# Fitting an antibody to a phage tail assembly chaperone

An aspartate on an acidic helix marked the binding site, ringed by polar side chains from an antibody loop. It belonged to the target, a phage tail assembly chaperone from Psychrobacter, possibly represented here by a single domain.

Target sequence: MSLRDQIAAFGAKFNVKKLEGVGVDDLYIREISAGDRETFEDMITDNSIGNKVRAFIFVKSVCDKDGKLLFNDEDIEQVAEFKYSLLEKVFNESNKLNGITLGAVDDQDVLKNS

Starting antibody Fv: VH: EVQLQQSGPELVKPGASVKMSCKASGYTFTRHPMHWVKQKPGQGLEWIGYINTRNGRAKYNEKFKGKATLTSDKSSSTAYMELSSLASEDSAVYYCARWNIYGSNYYWGQGTLVTVSA VL: NIMMTQSPSSLAVSAGEKVTMSCKSSQSLLHPLYEKDFLAWYQQKPGQSPKLLIYWASTLASGVPDRFTGSGSGTDFTLTISSVQAEDLAVYYCHQGLLPHTFGGGTKLEIK

Structure prediction before any mutation:
Amino acid sequence: MSLRDQIAAFGAKFNVKKLEGVGVDDLYIREISAGDRETFEDMITDNSIGNKVRAFIFVKSVCDKDGKLLFNDEDIEQVAEFKYSLLEKVFNESNKLNGITLGAVDDQDVLKNS
Amino acid sequence: EVQLQQSGPELVKPGASVKMSCKASGYTFTRHPMHWVKQKPGQGLEWIGYINTRNGRAKYNEKFKGKATLTSDKSSSTAYMELSSLASEDSAVYYCARWNIYGSNYYWGQGTLVTVSA
Amino acid sequence: NIMMTQSPSSLAVSAGEKVTMSCKSSQSLLHPLYEKDFLAWYQQKPGQSPKLLIYWASTLASGVPDRFTGSGSGTDFTLTISSVQAEDLAVYYCHQGLLPHTFGGGTKLEIK
């Protein structure tokens, strides 16, 4: 196996986490792709009125135990109508899994809050 | 402290272009977009657009598409705005502003006066 | 686009008086992620850049005197100055921080 092939295999293997207490057995989330993270960051920078960011993260994260996504981009409008508590749980756990911290502030902002 | 230092005033002729700068300090430049605002003398404030300082993508108020071009340089923590095809209605003070993406801690530069004179 | 309407366009009061000015948006300013109203108030004195007074509709910016109070939510917002001082001579702007950003037309405050 070439080094190129080894790198590609590693880059395509996403960490998967099982979510408990969400009202559905065997609900998993996975890391989002680098491309999807760029899209997510543009959405939160835009501060647009539409509330599709939770649905976007949902369709890019929710998977089976093997990391296969269960929803796609065509489902975003439907997913946006799901229970808020489900979307919020998935959103928060996805942020944890991907090392994304919303509401982080510059050092100056942090000093004001301590 | 957050500080936005804008380039000095510009006196230009109709039809010319001008490029102004906004150097940021006191925060992580790439975490917050840089916005630009126009204010004609004795008039209100008008949003031009922003540059996403992390990825270099810009978004514009439709009114300013084709007039303004927004860029940035991460290595110098500097945002730029170029205004093209200048006319008398482009005479204004132009501000850069760092508006925290969380809706808090809004900061403004001191403004760059652009005067378009025949 | 979110329309921002300020009233009155101008007013003149004596020092020590209470001043109230209004800002109304054509739609809700509640941010869906941060659950804050993205409404700010600025003071602009002659020849100066805008200075932030209030953000998140009612949070006082650092270093701003407590005679300034922001209130309201959703689409209706108010800036109040409880006892106007001579140095409060300025134009006051409201600003919505959802894209595309828009500003109110301003309220000019004069002190008699």

Binder residues are labelled HC (heavy chain) or LC (light chain), unlabelled residues are the target's, and numbering is sequential along each chain. All structures and changes in binding were computed, and none was measured.

## Trial 1

Aspartate was put in place of HC Asn100, threonine in place of HC Gly103 and tyrosine in place of LC Leu98. Only the leucine had reached the target, grazing Asn47 and Ile49.

The predicted effect was strongly positive, and this variant became the parent sequence, the basis for further replacements. The pose shifted, HC Thr103 packed against Val105, and HC Arg31 gained a salt bridge to Glu41. Either contact may have helped, but no replacement could be credited alone.

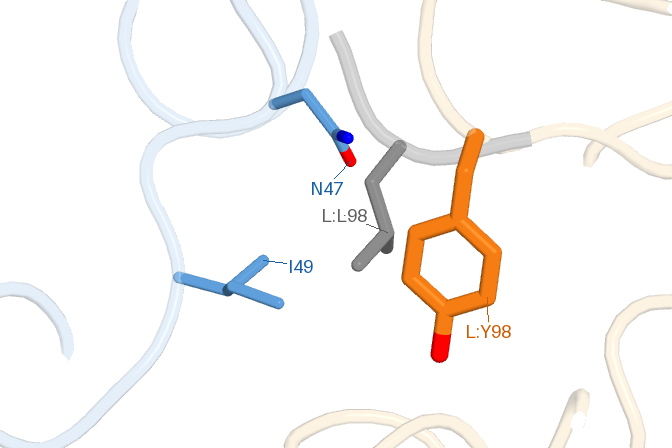
Tyrosine (orange) in place of LC Leu98 (gray), with target Asn47 and Ile49 (blue). The close-ups each come from a single predicted structure, whose polar contacts are dashed; the text goes by what most predictions agree on, which may be fewer bonds.

## Trial 2

Phenylalanine went in place of LC Tyr55, a framework residue that touched Ala104 and hydrogen-bonded to the Val105 backbone. Aspartate went in place of LC Ser62, which lacked stable contacts.

Predicted binding was essentially unchanged, and the parent sequence was kept. The phenylalanine only brushed Ala104 and the aspartate found no partner, suggesting that the tyrosine's hydroxyl contributed little.

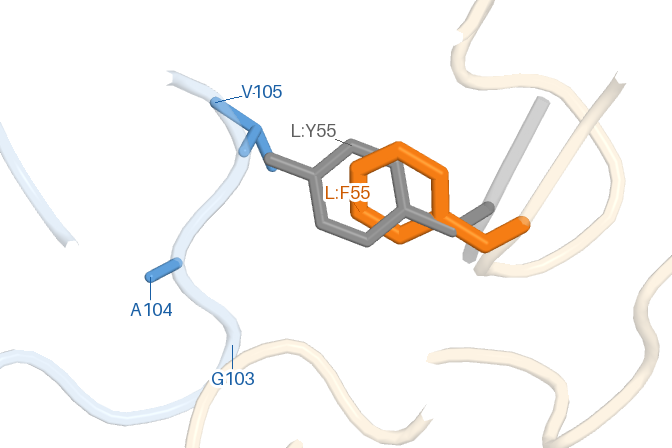
Phenylalanine in place of LC Tyr55, with target Gly103, Ala104 and Val105.

## Trial 3

This variant carried proline in place of HC Arg54, glycine in place of LC Ser62 and isoleucine in place of LC Tyr98. The arginine had lain against Glu38 and formed salt bridges with Glu41 and Asp42; the others made little or no contact.

The set was predicted to diminish binding greatly, and no reliable pose emerged. Removing a positive charge from beside the acidic helix was a plausible cause.

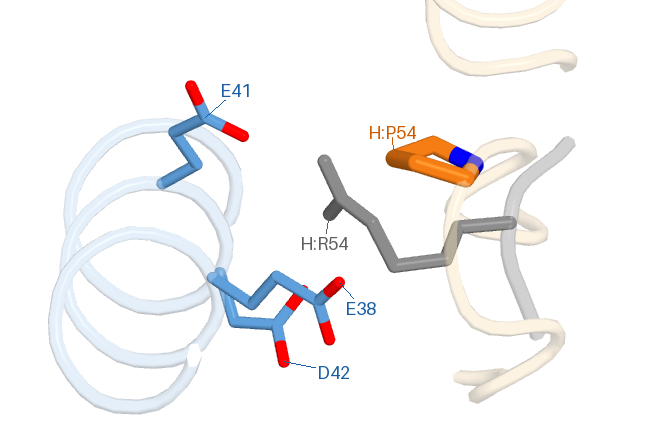
Proline in place of HC Arg54, with target Glu38, Glu41 and Asp42.

## Trial 4

Arginine was tried in place of HC Tyr50, isoleucine in place of HC Asn52, histidine in place of HC Tyr102 and threonine in place of LC Pro32. The old residues had hydrogen-bonded, respectively, to Asp46, to Asp42, to Arg37 and Glu41, and through the backbone to target Arg54.

The predicted effect was strongly negative. In a shifted pose, HC Arg50 paired with Asp46, HC Ile52 met Asp42, HC His102 lay against Val105 and Asp107, and LC Thr32 disengaged. New salt bridges apparently could not offset the disrupted polar network.

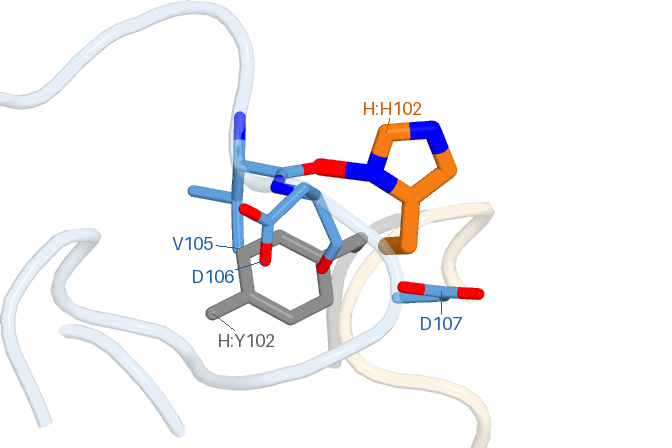
Histidine in place of HC Tyr102, with target Val105, Asp106 and Asp107 and the old binder overlaid on the new pose.

## Trial 5

Lysine went in place of HC Arg57, which grazed Asp46, and tyrosine in place of LC Ala61, which had no lasting contact.

The pair was predicted to boost binding and was carried forward. Neither new residue engaged the target, so direct contacts did not explain the gain, although HC Tyr102 acquired a backbone hydrogen bond to Ala104.

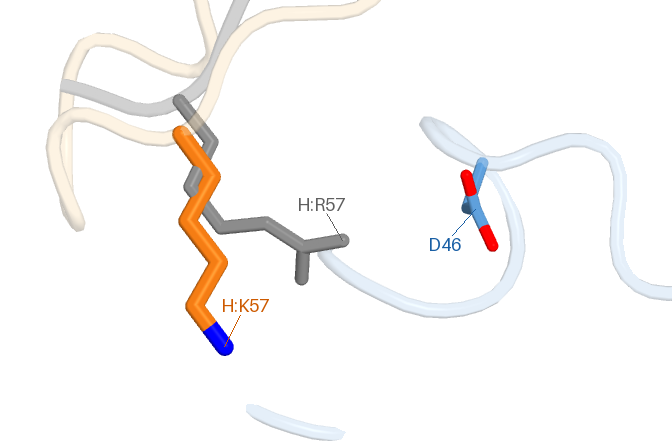
Lysine in place of HC Arg57, with target Asp46.

## Trial 6

Glycine stood in place of HC Arg54, then paired with Glu38 and Asp42, and isoleucine in place of LC Leu99, which rested on Asp46.

A large negative effect was predicted, with no dependable pose. As in trial 3, loss of the arginine's salt bridges seemed the likeliest reason.

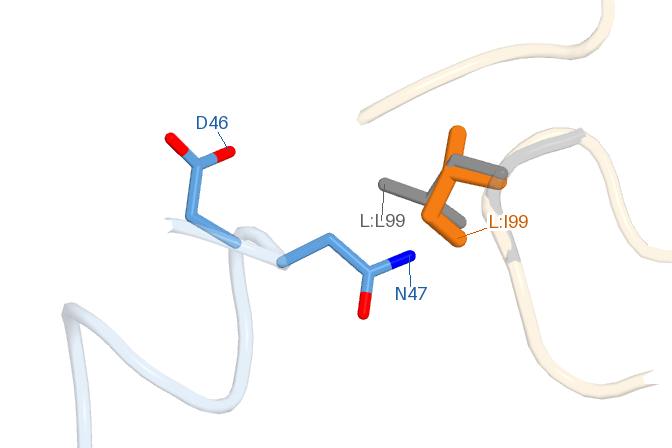
Isoleucine in place of LC Leu99, overlaid on the earlier pose with target Asp46 and Asn47.

## Trial 7

The replacements were asparagine in place of HC Arg31, histidine in place of HC Arg54, tryptophan in place of LC His31 and tyrosine in place of LC Gly97. Both arginines had paired with the acidic helix, the glycine backbone had bonded to Asn47, and LC His31 had no regular partner.

Together they were predicted to diminish binding sharply. The complex could not be modelled with confidence; lost charge, added bulk or both may have been responsible.

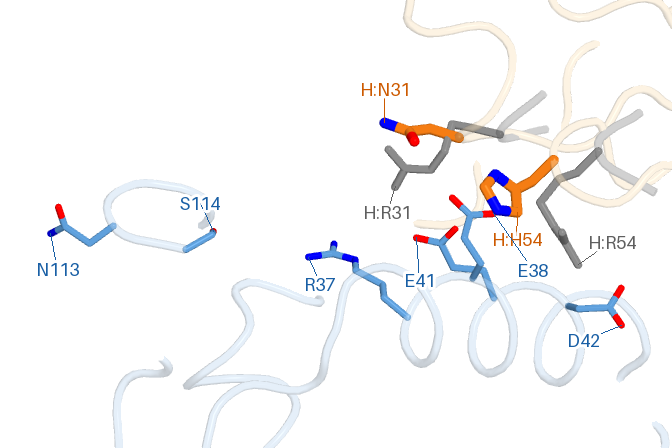
Asparagine in place of HC Arg31 and histidine in place of HC Arg54, with target Arg37, Glu38, Glu41 and Asp42.

## Trial 8

Tyrosine was introduced in place of LC Leu30, aspartate in place of LC Pro32, and phenylalanine in place of both LC Tyr34 and LC Tyr55. The leucine had been unengaged, the proline backbone had bonded to target Arg54, and the tyrosines had touched Leu102 and Val105, respectively.

The predicted effect was positive, and all four entered the parent sequence. LC Asp32 formed a salt bridge with target Arg54, LC Phe34 nestled against Ile44, Leu102 and Gly103, and LC Phe55 stayed on Val105. Complementary charge and broader nonpolar packing probably both contributed.

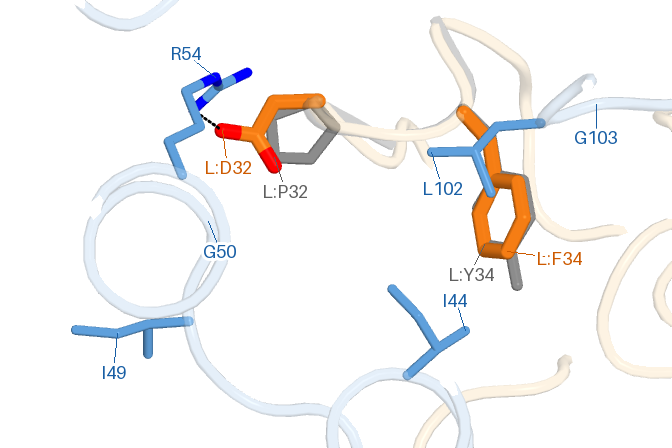
Phenylalanine in place of LC Tyr34 and aspartate in place of LC Pro32, with target Ile44, Arg54, Leu102 and Gly103.

## Trial 9

This trial put tyrosine in place of HC Asn52, asparagine in place of both HC Lys59 and LC Asp32, and leucine in place of LC Thr59. The original residues had contacted target Asp42, Asp46, Arg54 and Val105, respectively.

The combination was predicted to diminish binding substantially. HC Tyr52 hydrogen-bonded to the helix and LC Leu59 remained on Val105, but the neutral asparagines could not sustain salt bridges, a loss that probably dominated.

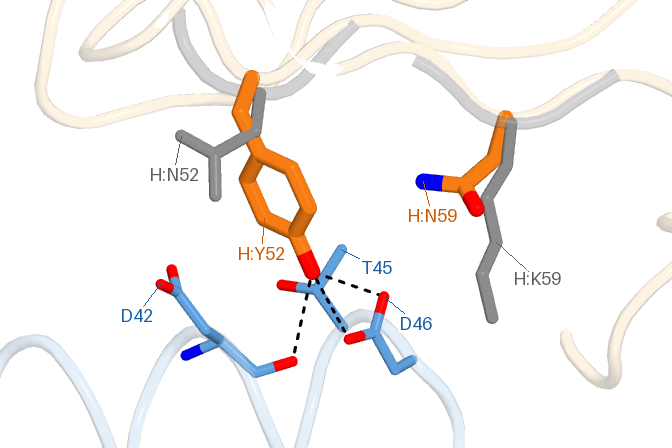
Tyrosine in place of HC Asn52 and asparagine in place of HC Lys59, with target Asp42, Thr45 and Asp46.

## Trial 10

Serine went in place of both HC Tyr50 and LC Tyr98, lysine in place of HC Thr103, and arginine in place of LC Gly97. HC Tyr50 had rested on Thr45 and HC Thr103 on Ala104, while both LC residues skimmed Asn47.

The predicted effect was negative. The pose moved, with HC Lys103 pairing with Asp109, LC Arg97 bonding to the Ile44 backbone and LC Ser98 to Asn47. Neither HC Ser50 nor HC Pro33 now covered Thr45, which may have outweighed those gains.

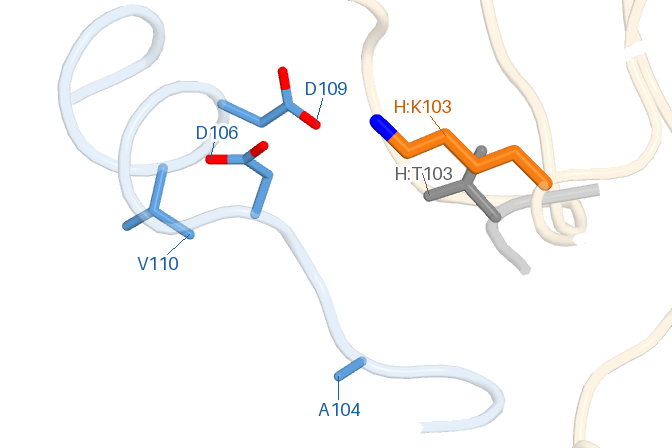
Lysine in place of HC Thr103, with target Ala104, Asp106 and Asp109.

## Trial 11

Serine was put in place of HC Arg31, which lay near Arg37, paired with Glu41 and bonded to the Asn113 backbone. With it came leucine in place of LC Phe55 and asparagine in place of LC Thr59, both positions touching Val105.

These replacements were predicted to diminish binding. Both new LC residues still met Val105, whereas the serine had no stable contact. The arginine's attractions had perhaps outweighed any repulsion from Arg37.

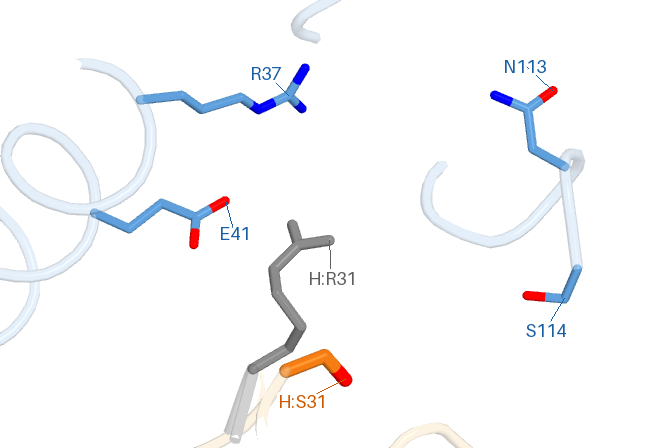
Serine in place of HC Arg31, with target Arg37, Glu41 and Asn113.

## Trial 12

Glutamate was tried in place of HC Pro33, glutamine in place of LC Asp32 and isoleucine in place of LC Leu99. The proline had touched Thr45, the aspartate target Arg54, and the leucine Asp46 and Asn47.

A negative effect was predicted. In an altered pose, LC Ile99 reached Thr45, LC Gln32 lost contact, and HC Glu33 sat near Asp42, which parted from HC Asn52 and HC Arg54. Repulsion between carboxylates and lost salt bridges were likely causes.

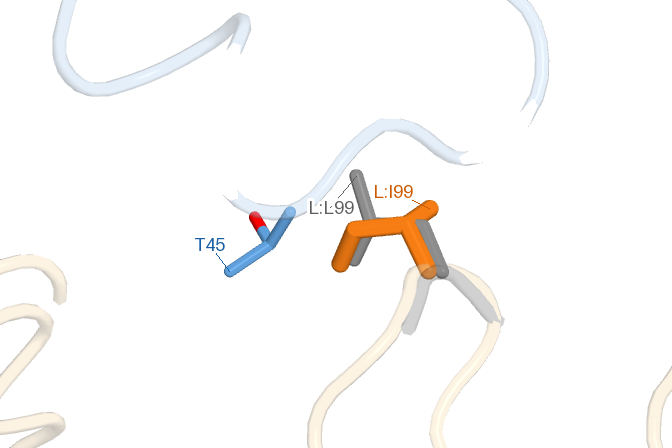
Isoleucine in place of LC Leu99, with target Thr45 and the old binder overlaid on the new pose.

## Trial 13

Tyrosine stood in place of both HC Arg31 and LC Lys36, glutamine in place of LC Leu33, and methionine in place of LC Trp56. The arginine had paired with Glu41, the leucine had covered target Gly50, Val53, Arg54 and Phe91, and the other two had touched Gly103.

The predicted effect was large and negative. The pose shifted; LC Tyr36 and LC Met56 stayed on Gly103, but HC Tyr31 disengaged and LC Gln33 retained only target Arg54. A polar amide probably suited that largely hydrophobic patch poorly, compounding the lost salt bridge.

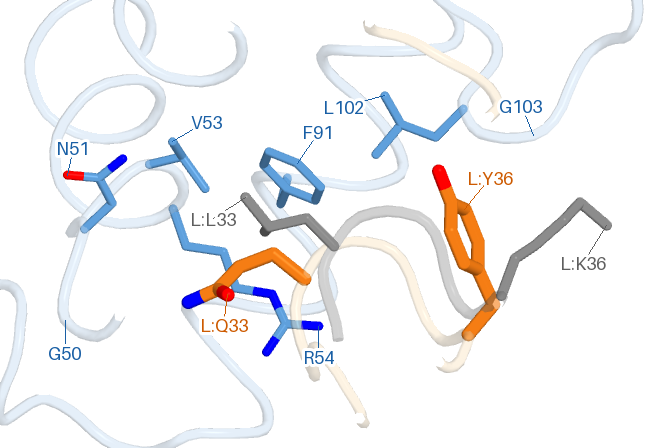
Glutamine in place of LC Leu33 and tyrosine in place of LC Lys36, with target Val53, Arg54, Phe91 and Gly103.

## Trial 14

Asparagine went in place of HC Arg54, threonine in place of LC Trp56 and tyrosine in place of LC Leu99. The arginine had engaged Glu38 and Asp42, the tryptophan Gly103 and Ala104, and the leucine Asp46 and Asn47.

This set was predicted to diminish binding greatly. HC Asn54 hydrogen-bonded to Glu38, LC Thr56 lost contact, and LC Tyr99 merely brushed the target. A neutral amide seemed a poor substitute for arginine, though losing the tryptophan's broad ring may also have mattered.

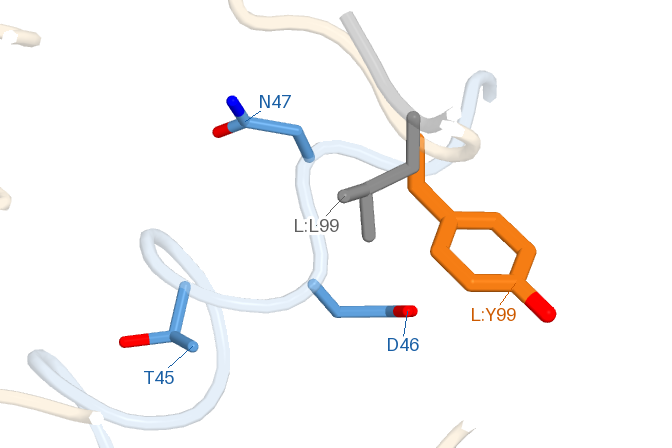
Tyrosine in place of LC Leu99, with target Thr45, Asp46 and Asn47.

## Trial 15

Glutamine was introduced in place of HC His32, arginine in place of HC Asn55 and lysine in place of LC Leu99. The histidine had been unengaged, the asparagine had grazed Asp42, and the leucine had rested on Asp46 and Asn47.

The replacements were predicted to boost binding and were kept. HC Arg55 formed a salt bridge with Asp42 and HC Arg54 regained one with Glu41, while HC Gln32 and LC Lys99 only skimmed the target. Added positive charge at the acidic helix was the likeliest explanation.

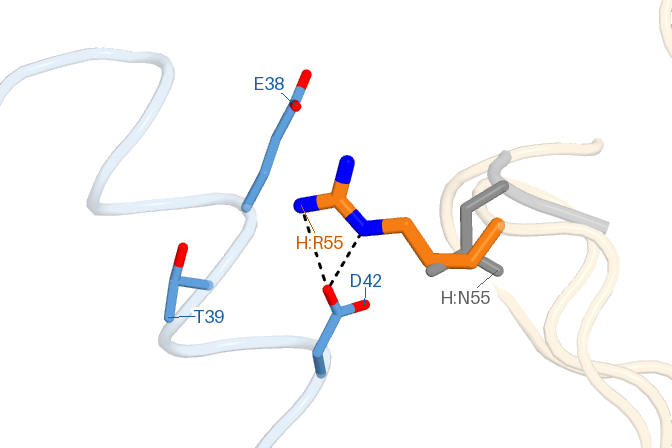
Arginine in place of HC Asn55, with target Glu38, Thr39 and Asp42.

## What the predictions favored

The best design combined the replacements of trials 1, 5, 8 and 15, and its predicted binding far exceeded that of the starting antibody.

Final sequence: VH: EVQLQQSGPELVKPGASVKMSCKASGYTFTRQPMHWVKQKPGQGLEWIGYINTRRGKAKYNEKFKGKATLTSDKSSSTAYMELSSLASEDSAVYYCARWDIYTSNYYWGQGTLVTVSA VL: NIMMTQSPSSLAVSAGEKVTMSCKSSQSLYHDLFEKDFLAWYQQKPGQSPKLLIFWASTLYSGVPDRFTGSGSGTDFTLTISSVQAEDLAVYYCHQGYKPHTFGGGTKLEIK

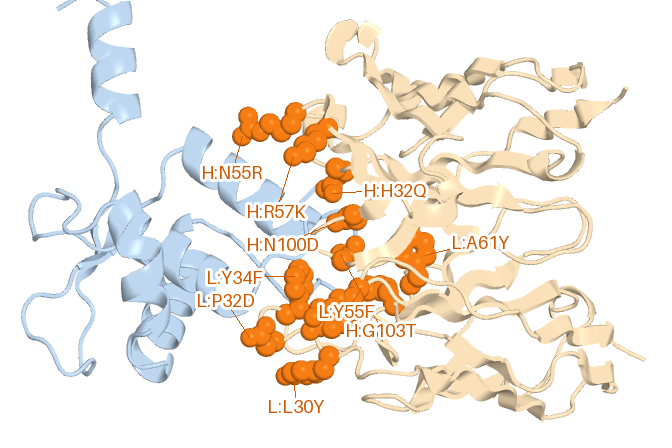
The final complex, with the target pale blue, the binder pale orange and the replaced side chains as orange spheres.

Because replacements always came in groups, preferences at single positions remained inferences. Above all, the predictions favored positive side chains facing Glu38, Glu41, Asp42 and Asp46, supplied by HC Arg31, HC Arg54, HC Arg55 and HC Lys59. HC Tyr50, HC Asn52 and HC Tyr102 supported them with hydrogen bonds. Elsewhere the favored features were an acid, LC Asp32, opposite target Arg54; a hydrophobic LC Leu33 on Val53 and Phe91; and aromatic rings at LC Phe34, LC Phe55 and LC Trp56 along the loop from Leu102 to Val105.

The predictions argued against neutralizing those charges, especially HC Arg54, whose removal always accompanied a large loss. They also disfavored placing an acid beside Asp42, shrinking the aromatic contacts and turning a polar side chain toward the hydrophobic patch.